# Fitting an antibody to an acetyltransferase surface

How does an antibody cover a greasy patch when charged side chains crowd its edges? That was the problem posed by this N-acetyltransferase domain-containing protein from Actinomycetes, whose strands offered isoleucine, leucine and valine beside lysine, arginine and aspartate.

The target sequence was: MTDAAEQHRYEGRVDGQLAAIAEYIATPDLVVFTHTEVLPGHEGRGIASQLVHQALDDVRRQGSKVLPLCPFVAGWMQRHSEGYGDLEYRSRTTITASTG

The starting Fv was: VH: QVQLVQSGAEVKKPGASVKVSCKASGYTFTDYFMNWVRQAPGQGLEWMGNILPAIGLTNYNEKFKNRVTMTRDTSTSTVYMELSSLRSEDTAVYYCARLKKGGLDYWGQGTLVTVSS VL: DIVMTQSPDSLAVSLGERATINCKSSQSLFEPDIGKNELTWYQQKPGQPPKLLIYWGSTRASGVPDRFSGSGSGTDFTLTISSLQAEDVAVYYCQNFDIFSTTFGGGTKVEIK

Predicted starting complex, target first:
């Protein structure tokens, strides 16, 4: 896994070949994952899952939280909620109208 | 140097709309949430919502969600806040403010919007 | 919604004396993952926009004098001005910090006695 910050994505490689990407927008306190893709010839090998796992560990080391707009990242975090549910940014409040 | 410059004061009648602009300079515009906060005369601060310019993601205070629209133009590094169906209680100074490290670290000069009949 | 309650509403303090402003939240603001409280303080002088003073409960923003300090944890927070100066006459606001939903306290006006 490589953080390609100039391309705003994490990259996963197999035998030197780009195999998967996880695109993001980095803000000071929040990393917004927008798109995940497995490149042709690398499907069905769990590469995107490994990439997301390693990317989320990197975000935790940075002290940031995650907003998973990407369905793949959101689903991965839900399936691994015991270890990674705390990394997802969640508002402390329910957004409600406090006046009429 | 980070600078947020807002559009000038406005006088509106009830039922009208107002659109306030906030032009950012001195930083990577797309990478920071921009917040809008208003302050009625003699009153405290009230958060209205924010926008992440890179993707146009908006989050609105429930109180305003049916009347407020926040947009951006990345080519001019400008965010906009439009408030419709104005009432006299919407008379306030409207601020844009940049989010960084758990706080609003740079604020615009404020835009007074007066709603009077 | 998190309710932020400041006290007192107004405070008069002699020059050089300590000013103490309290802020209470309806829910804990402690964030275990960063070990910090997501509580922020602002200063607003007449005719000016607010200025960031303290974030994460106790971290001074750049350029903020040492006489300003933030303390407390969980739901109870305090802003202290250790030796009040003339330029510290302002309204002070606390804020529960949340990227998607944030509220301010009602403000505490600090005046010279």
């Amino acid at each position: 896994m490589t953080d390609a910050a100039e391309q705003h994505r994490y990259e996963g490689r197999v035998d030197g070949q780009l195999a998967a990407i996880a695109e993001y927008i980095a803000t000071p306190d929040l990393v917004v994952f927008t798109h995940t893709e497995v490149l042709p010839g690398h499907e069905g090998r769990g590469i995107a899952s490994q990439l997301v796992h390693q990317a989320l560990d990197d975000v935790r080391r940075q002290g940031s939280k995650v907003l998973p707009l990407c369905p793949f990242v959101a689903g991965w975090m839900q399936r691994h909620s015991e270890g990674y549910g705390d990394l997802e940014y969640r508002s402390r409040t329910t957004i409600t109208a406090s006046t009429g | 140097q980070v600078q947020l410059v807002q559009s000038g004061a406005e006088v509106k009648k009830p039922g009208a709309s107002v659109k306030v602009s906030c032009k950012a300079s001195g930083y990577t515009f797309t990478d920071y949430f921009m917040n809008w906060v208003r302050q009625a005369p003699g009153q405290g601060l009230e958060w209205m919502g924010n926008i992440l310019p890179a993707i146009g993601l908006t989050n609105y205070n429930e109180k305003f969600k049916n009347r407020v629209t926040m947009t951006r133009d990345t080519s001019t590094s400008t965010v906009y806040m439009e408030l419709s169906s104005l009432r006299s209680e919407d008379t306030a100074v409207y601020y844009c403010a940049r989010l960084k490290k758990g706080g609003l670290d740079y604020w615009g000069q404020g835009t007074l919007v007066t709603v009077s009949s | 919604d998190i309710v932020m309650t400041q006290s007192p509403d107004s405070l008069a303090v002699s020059l050089g004396e300590r000013a103490t402003i309290n802020c209470k939240s309806s829910q804990s603001l402690f964030e275990p993952d960063i070990g910090k409280n997501e509580l922020t303080w602002y200063q607003q002088k007449p005719g000016q926009p607010p200025k960031l003073l303290i974030y994460w409960g106790s971290t001074r923003a750049s350029g903020v004098p040492d006489r300003f300090s933030g303390s407390g944890s969980g739901t109870d927070f305090t802003l202290t001005i250790s030796s009040l100066q003339a330029e510290d006459v302002a309204v002070y606001y606390c804020q529960n910090f949340d990227i998607f939903s944030t509220t301010f306290g009602g403000g505490t006006k600090v005046e010279i006695k």

All structures and binding outcomes here were computational predictions, and none was measured. Numbering runs sequentially along each chain. Antibody residues carry VH or VL, and unlabelled residues belong to the target.

At the outset, VH covered I25, T27 and P28, while VL reached K65, Y89 and R92. Each variant was built on, and compared with, the current lead, initially the starting Fv.

## VL L29->W

VL L29, in CDR-L1, only grazed R92. Tryptophan there was computed to be neutral. It packed against R92, but VL I2 lost that arginine and VL F100 lost L30, so the changes may have cancelled.

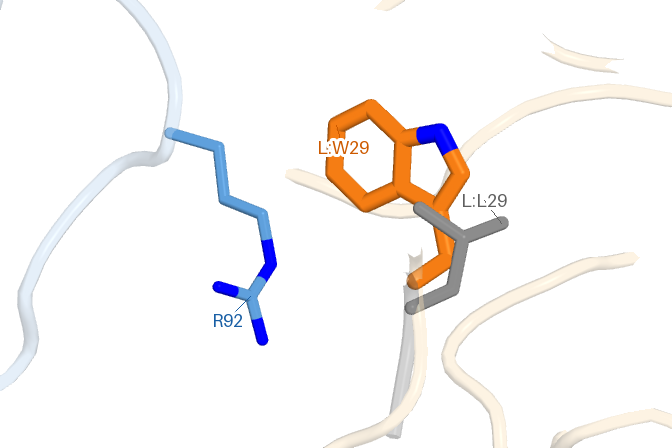
VL L29->W is shown beside R92, with the old side chain gray, the new one orange and target residues blue. The close-ups each come from a single predicted structure, whose polar contacts are dashed; the text goes by what most predictions agree on, which may be fewer bonds.

## VH L57->A

In CDR-H2, VH L57 brushed L67. The change to alanine was computed to be unfavorable. It only skimmed L69, and VH F33 lost T27 and L30. A methyl group probably offered this hydrophobic patch too little.

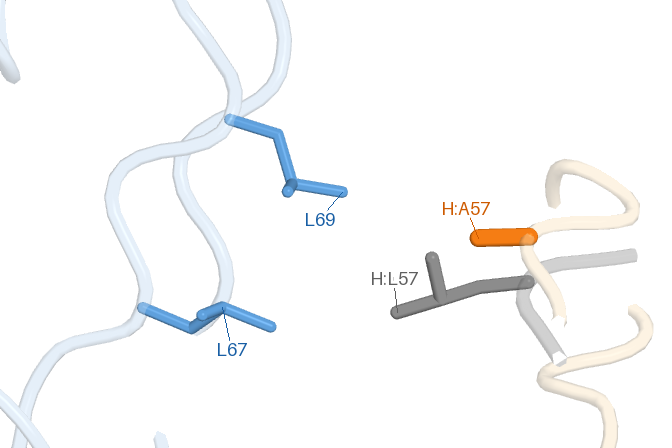
VH L57->A is shown with L67 and L69.

## VH Y32->L + VL I34->F

VH Y32 rested on P28, and VL I34 lay lightly against G63. This pair came out unfavorable in the calculation. The leucine kept P28 and the phenylalanine covered G63, S64 and K65, but CDR-H2 lost packing on I25 and T27, perhaps the costlier change.

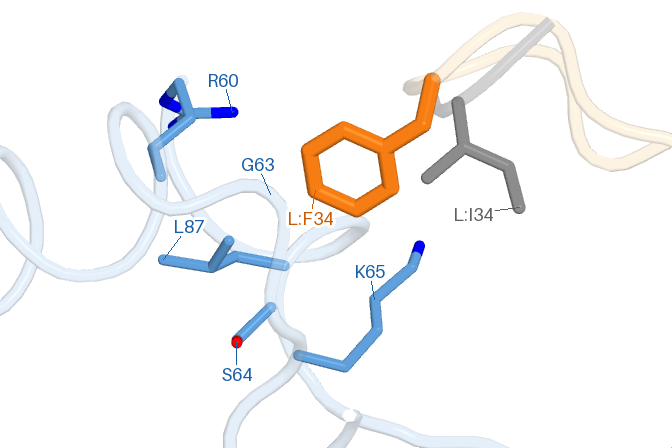
VL I34->F is shown near G63, S64 and K65.

## VL F100->S + VL S101->G

In CDR-L3, VL F100 packed against L30, L67 and Y89, while VL S101 hydrogen-bonded to T93. Shrinking both was computed to be unfavorable. The pose shifted, the new serine kept only Y89, and the T93 bond disappeared. VL D33 also traded its K65 salt bridge for R60. The ring may have helped anchor the pose.

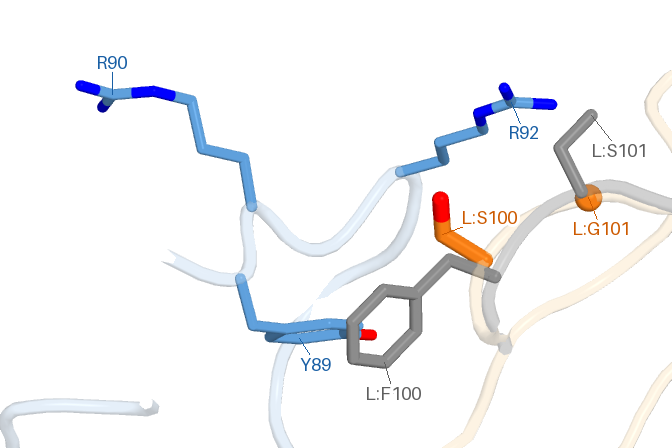
VL F100->S + VL S101->G is shown near Y89, R90 and R92, with the old binder laid onto the new pose.

## VL I99->W + VL F100->E + VL S101->L

VL I99 touched L30 and Y89 and made a backbone hydrogen bond to Y89; VL F100 and VL S101 held the contacts just described. The computed effect was strongly unfavorable. No reliable pose emerged, so contacts could not explain it, though a carboxylate would plausibly suit the ring's hydrophobic site poorly.

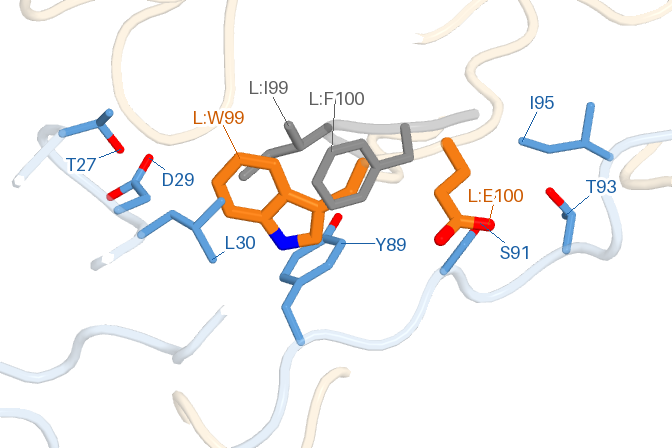
VL I99->W + VL F100->E is shown near L30, Y89 and S91, with the variant laid onto the earlier design's pose.

## VH D31->N + VL L29->S + VL I99->L

VH D31 skimmed A26, T27 and P28, VL L29 grazed R92, and VL I99 held L30 and Y89. Together, the mutations were computed to be unfavorable. The first two positions stayed peripheral and the new leucine preserved isoleucine's contacts. VL F100 lost L30, but that had also happened in a neutral variant, leaving the cause unclear.

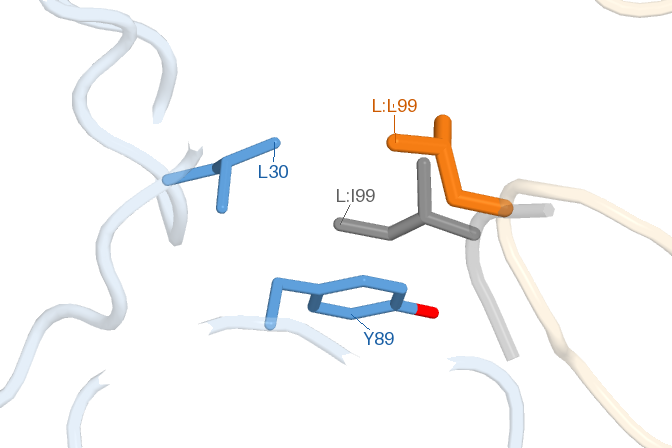
VL I99->L is shown with L30 and Y89.

## VH K100->G

VH K100, in CDR-H3, packed on P28. Removing its side chain was computed to be favorable, and this variant became the current lead. Glycine barely reached P28 and D29, and VH K101 lost its backbone bond to D29. Contacts did not explain the gain; glycine may have let the loop relax.

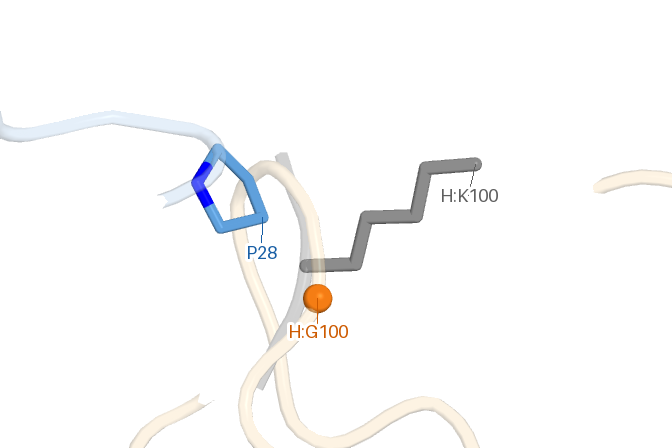
VH K100->G is shown beside P28.

## VH G100->R + VL I99->V + VL F100->V

VH G100 lay near P28 and D29, VL I99 held L30 and Y89, and VL F100 covered L67 and Y89. This combination was computed to be strongly unfavorable. Arginine packed on P28, and VL V99 kept the old contacts. VL V100 touched Y89, S91 and I95 but lost L67. Either the missing ring or the restored CDR-H3 bulk could have contributed.

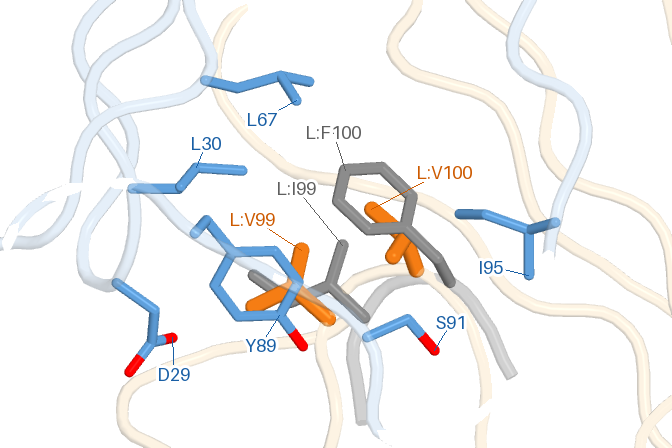
VL I99->V + VL F100->V is shown near L30, L67, Y89, S91 and I95.

## VH D31->S + VL D33->S

VH D31 skimmed the stretch from I25 to P28. VL D33 formed a salt bridge with K65 but also pressed against the like-charged D86. With a favorable computed outcome, the two serines entered the current lead. VH S31 stayed peripheral, while VL S33 hydrogen-bonded to K65 and still packed on D86. Relief of charge repulsion was a likely reason, although neither mutation was tried alone.

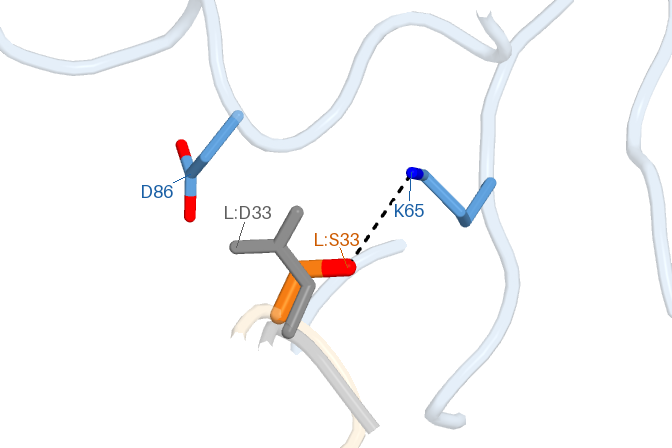
VL D33->S is shown with K65 and D86.

## VH Y32->Q + VL F97->Q

These aromatic residues packed on P28 and D29, respectively. Two glutamines were computed to be unfavorable. VH Q32 kept P28, but VL Q97 found no lasting partner and VL E38 lost its salt bridge to R92. That loss may have mattered, as may the removal of a ring from the proline.

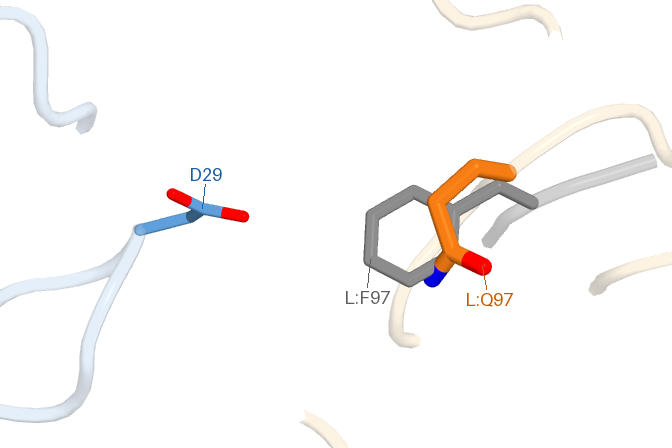
VL F97->Q is shown near D29.

## VH L57->Y + VL E38->D

VH L57 brushed L67 and S98, while VL E38 packed and paired its charge with R92. The pair was computed to be favorable and was carried forward. Tyrosine covered L67 and L69, and the shorter acid kept the salt bridge. Nearby, VH L52 gained V32 and VH I55 gained T34. Broader hydrophobic coverage probably outweighed the CDR-L3 contacts lost to D29, L30 and T93, though aspartate may also have helped.

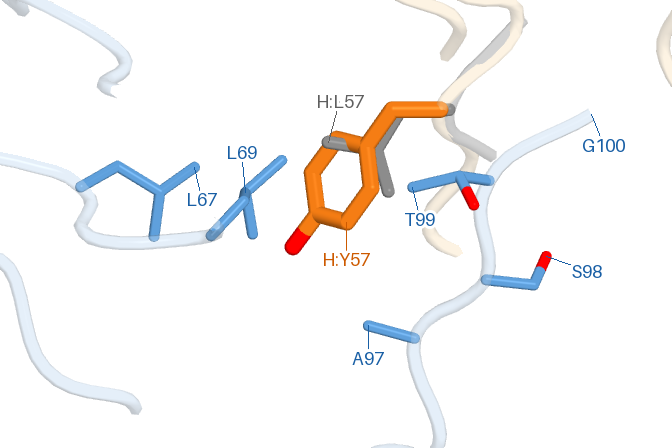
VH L57->Y is shown with L67, L69 and S98.

## VL E31->D + VL K36->R + VL S101->A

VL E31 made a salt bridge with K65, VL K36 had no regular partner, and VL S101 grazed T93. The computed result was essentially unchanged, and the current lead stayed. Aspartate kept the bridge, arginine brushed G63, and alanine packed on T93. Conserving the charges apparently conserved the interaction.

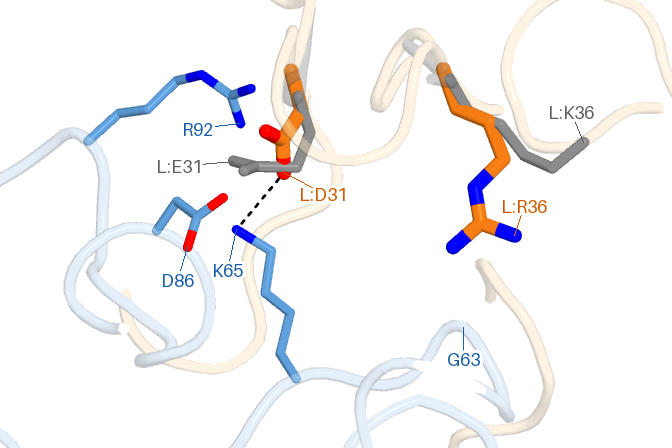
VL E31->D + VL K36->R is shown near G63, K65 and D86.

## VL E31->D + VL P32->S

VL E31 again began paired with K65, while VL P32 made no consistent target contact. This variant was computed to be neutral. The bridge survived and serine stayed clear of the target, suggesting that K65 accepted either length of acid.

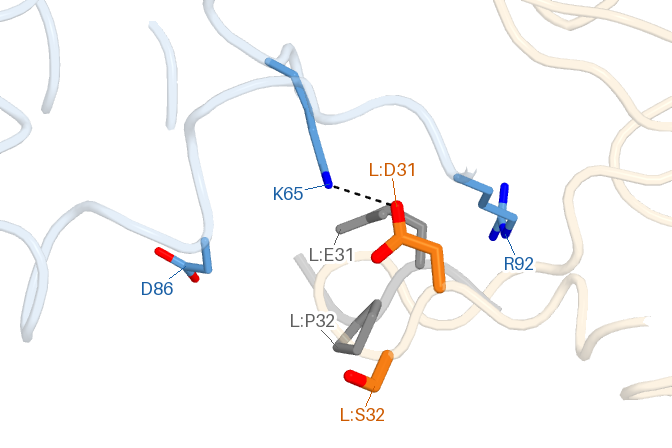
VL E31->D + VL P32->S is shown near K65, D86 and R92.

## VH F33->Y + VL S101->D

VH F33 packed on T27, and VL S101 just reached T93. The calculation found these mutations strongly unfavorable. Aspartate hydrogen-bonded to T93, but tyrosine left T27 and only skimmed L30, V32 and L67. A hydroxyl may have fitted poorly among those hydrophobic residues, or the new charge may have been costly to desolvate.

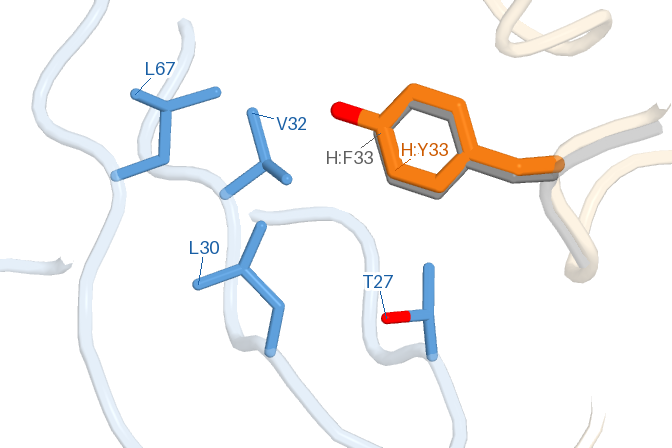
VH F33->Y is shown with T27, L30, V32 and L67.

## VL I99->T

VL I99 packed on Y89 and bonded to it through the backbone. Threonine was computed to be unfavorable. It kept both interactions and added L30, so lost contacts were not the explanation. Burying a polar group in this greasy spot may have carried a penalty.

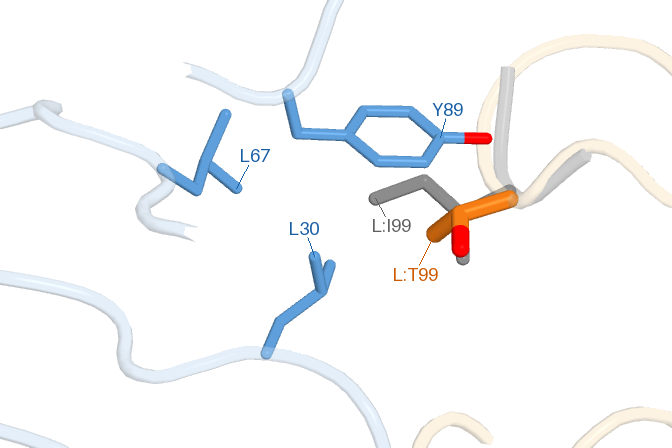
VL I99->T is shown with L30, L67 and Y89.

## VH A54->G + VL I34->T + VL F97->N

VH A54 packed on I25, VL I34 now rested on K65, and VL F97 brushed D29, Y89 and R92. Computed to be favorable, this trio became the current lead. Glycine loosened contact with I25, threonine kept K65, and asparagine grazed Y89 and R92. Contacts offered no clear explanation, but polar side chains may have better suited these charged surroundings.

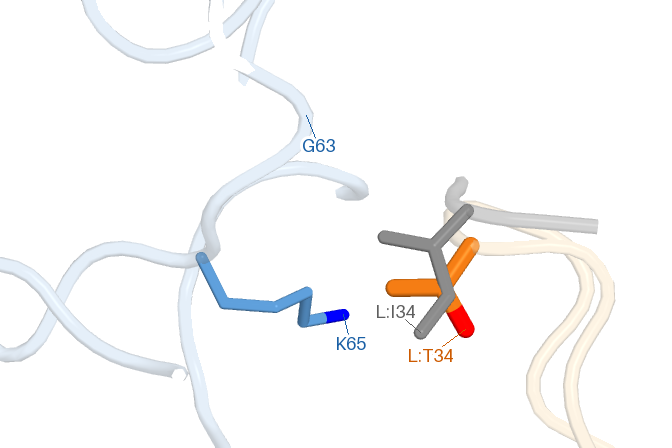
VL I34->T is shown near G63 and K65.

## VH Y57->P

VH Y57 spanned L67 and L69. Proline alone was computed to be strongly unfavorable. It retained only L69 and may also have constrained the CDR-H2 backbone. Like the alanine result, this suggested that the position needed reach across both leucines.

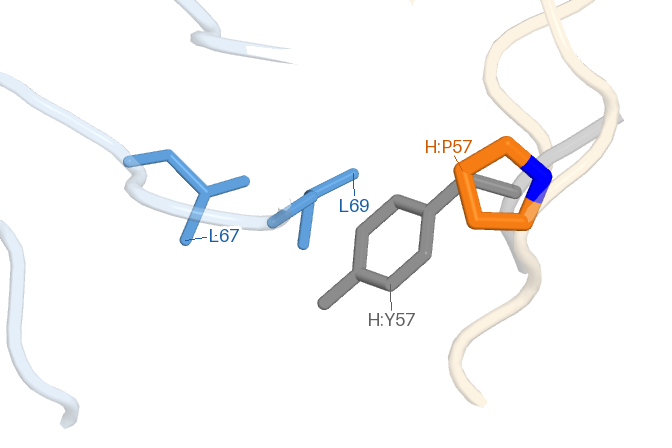
VH Y57->P is shown with L67 and L69.

## What this target wants

The best design carried VH D31->S + A54->G + L57->Y + K100->G and VL D33->S + I34->T + E38->D + F97->N. It was computed to be far more favorable than the start, with a confidently predicted interface.

Its sequence was: VH: QVQLVQSGAEVKKPGASVKVSCKASGYTFTSYFMNWVRQAPGQGLEWMGNILPGIGYTNYNEKFKNRVTMTRDTSTSTVYMELSSLRSEDTAVYYCARLGKGGLDYWGQGTLVTVSS VL: DIVMTQSPDSLAVSLGERATINCKSSQSLFEPSTGKNDLTWYQQKPGQPPKLLIYWGSTRASGVPDRFSGSGSGTDFTLTISSLQAEDVAVYYCQNNDIFSTTFGGGTKVEIK

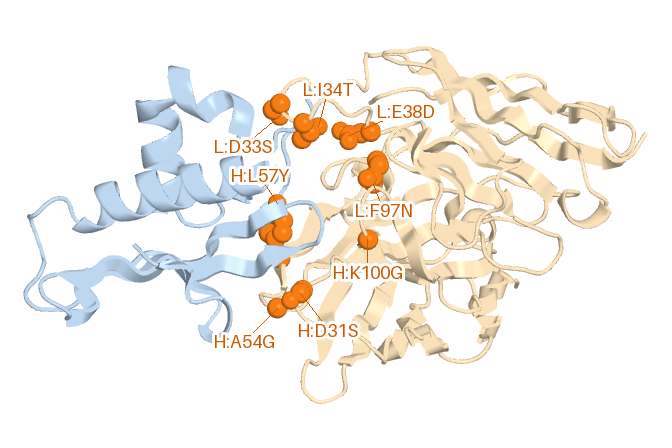
The whole final complex is shown with the target pale blue, the binder pale orange and side chains that differ from the start as orange spheres.

The predictions favored aromatic cover over the hydrophobic face: VH Y57 on L67 and L69, VL F100 on L67 and Y89, VH F33 on T27 and VH Y32 on P28. Much of that evidence came from combined mutations. Aliphatic VH L52 and VH I55 covered I25, while VL I99 held Y89 alongside a hydrogen bond from VL D98. Glycine was preferred to lysine at VH 100, and the VH G102 backbone bonded to D29.

Around the rim, the favored designs kept acids at VL 31 and VL 38, facing K65 and R92, with neutral serine at VL 33 beside D86. The predictions argued against an acid beside that aspartate, alanine or proline at VH 57, threonine at VL 99, and giving up the rings at VL 100 or VH 32. Extra contacts alone did not ensure better predicted binding.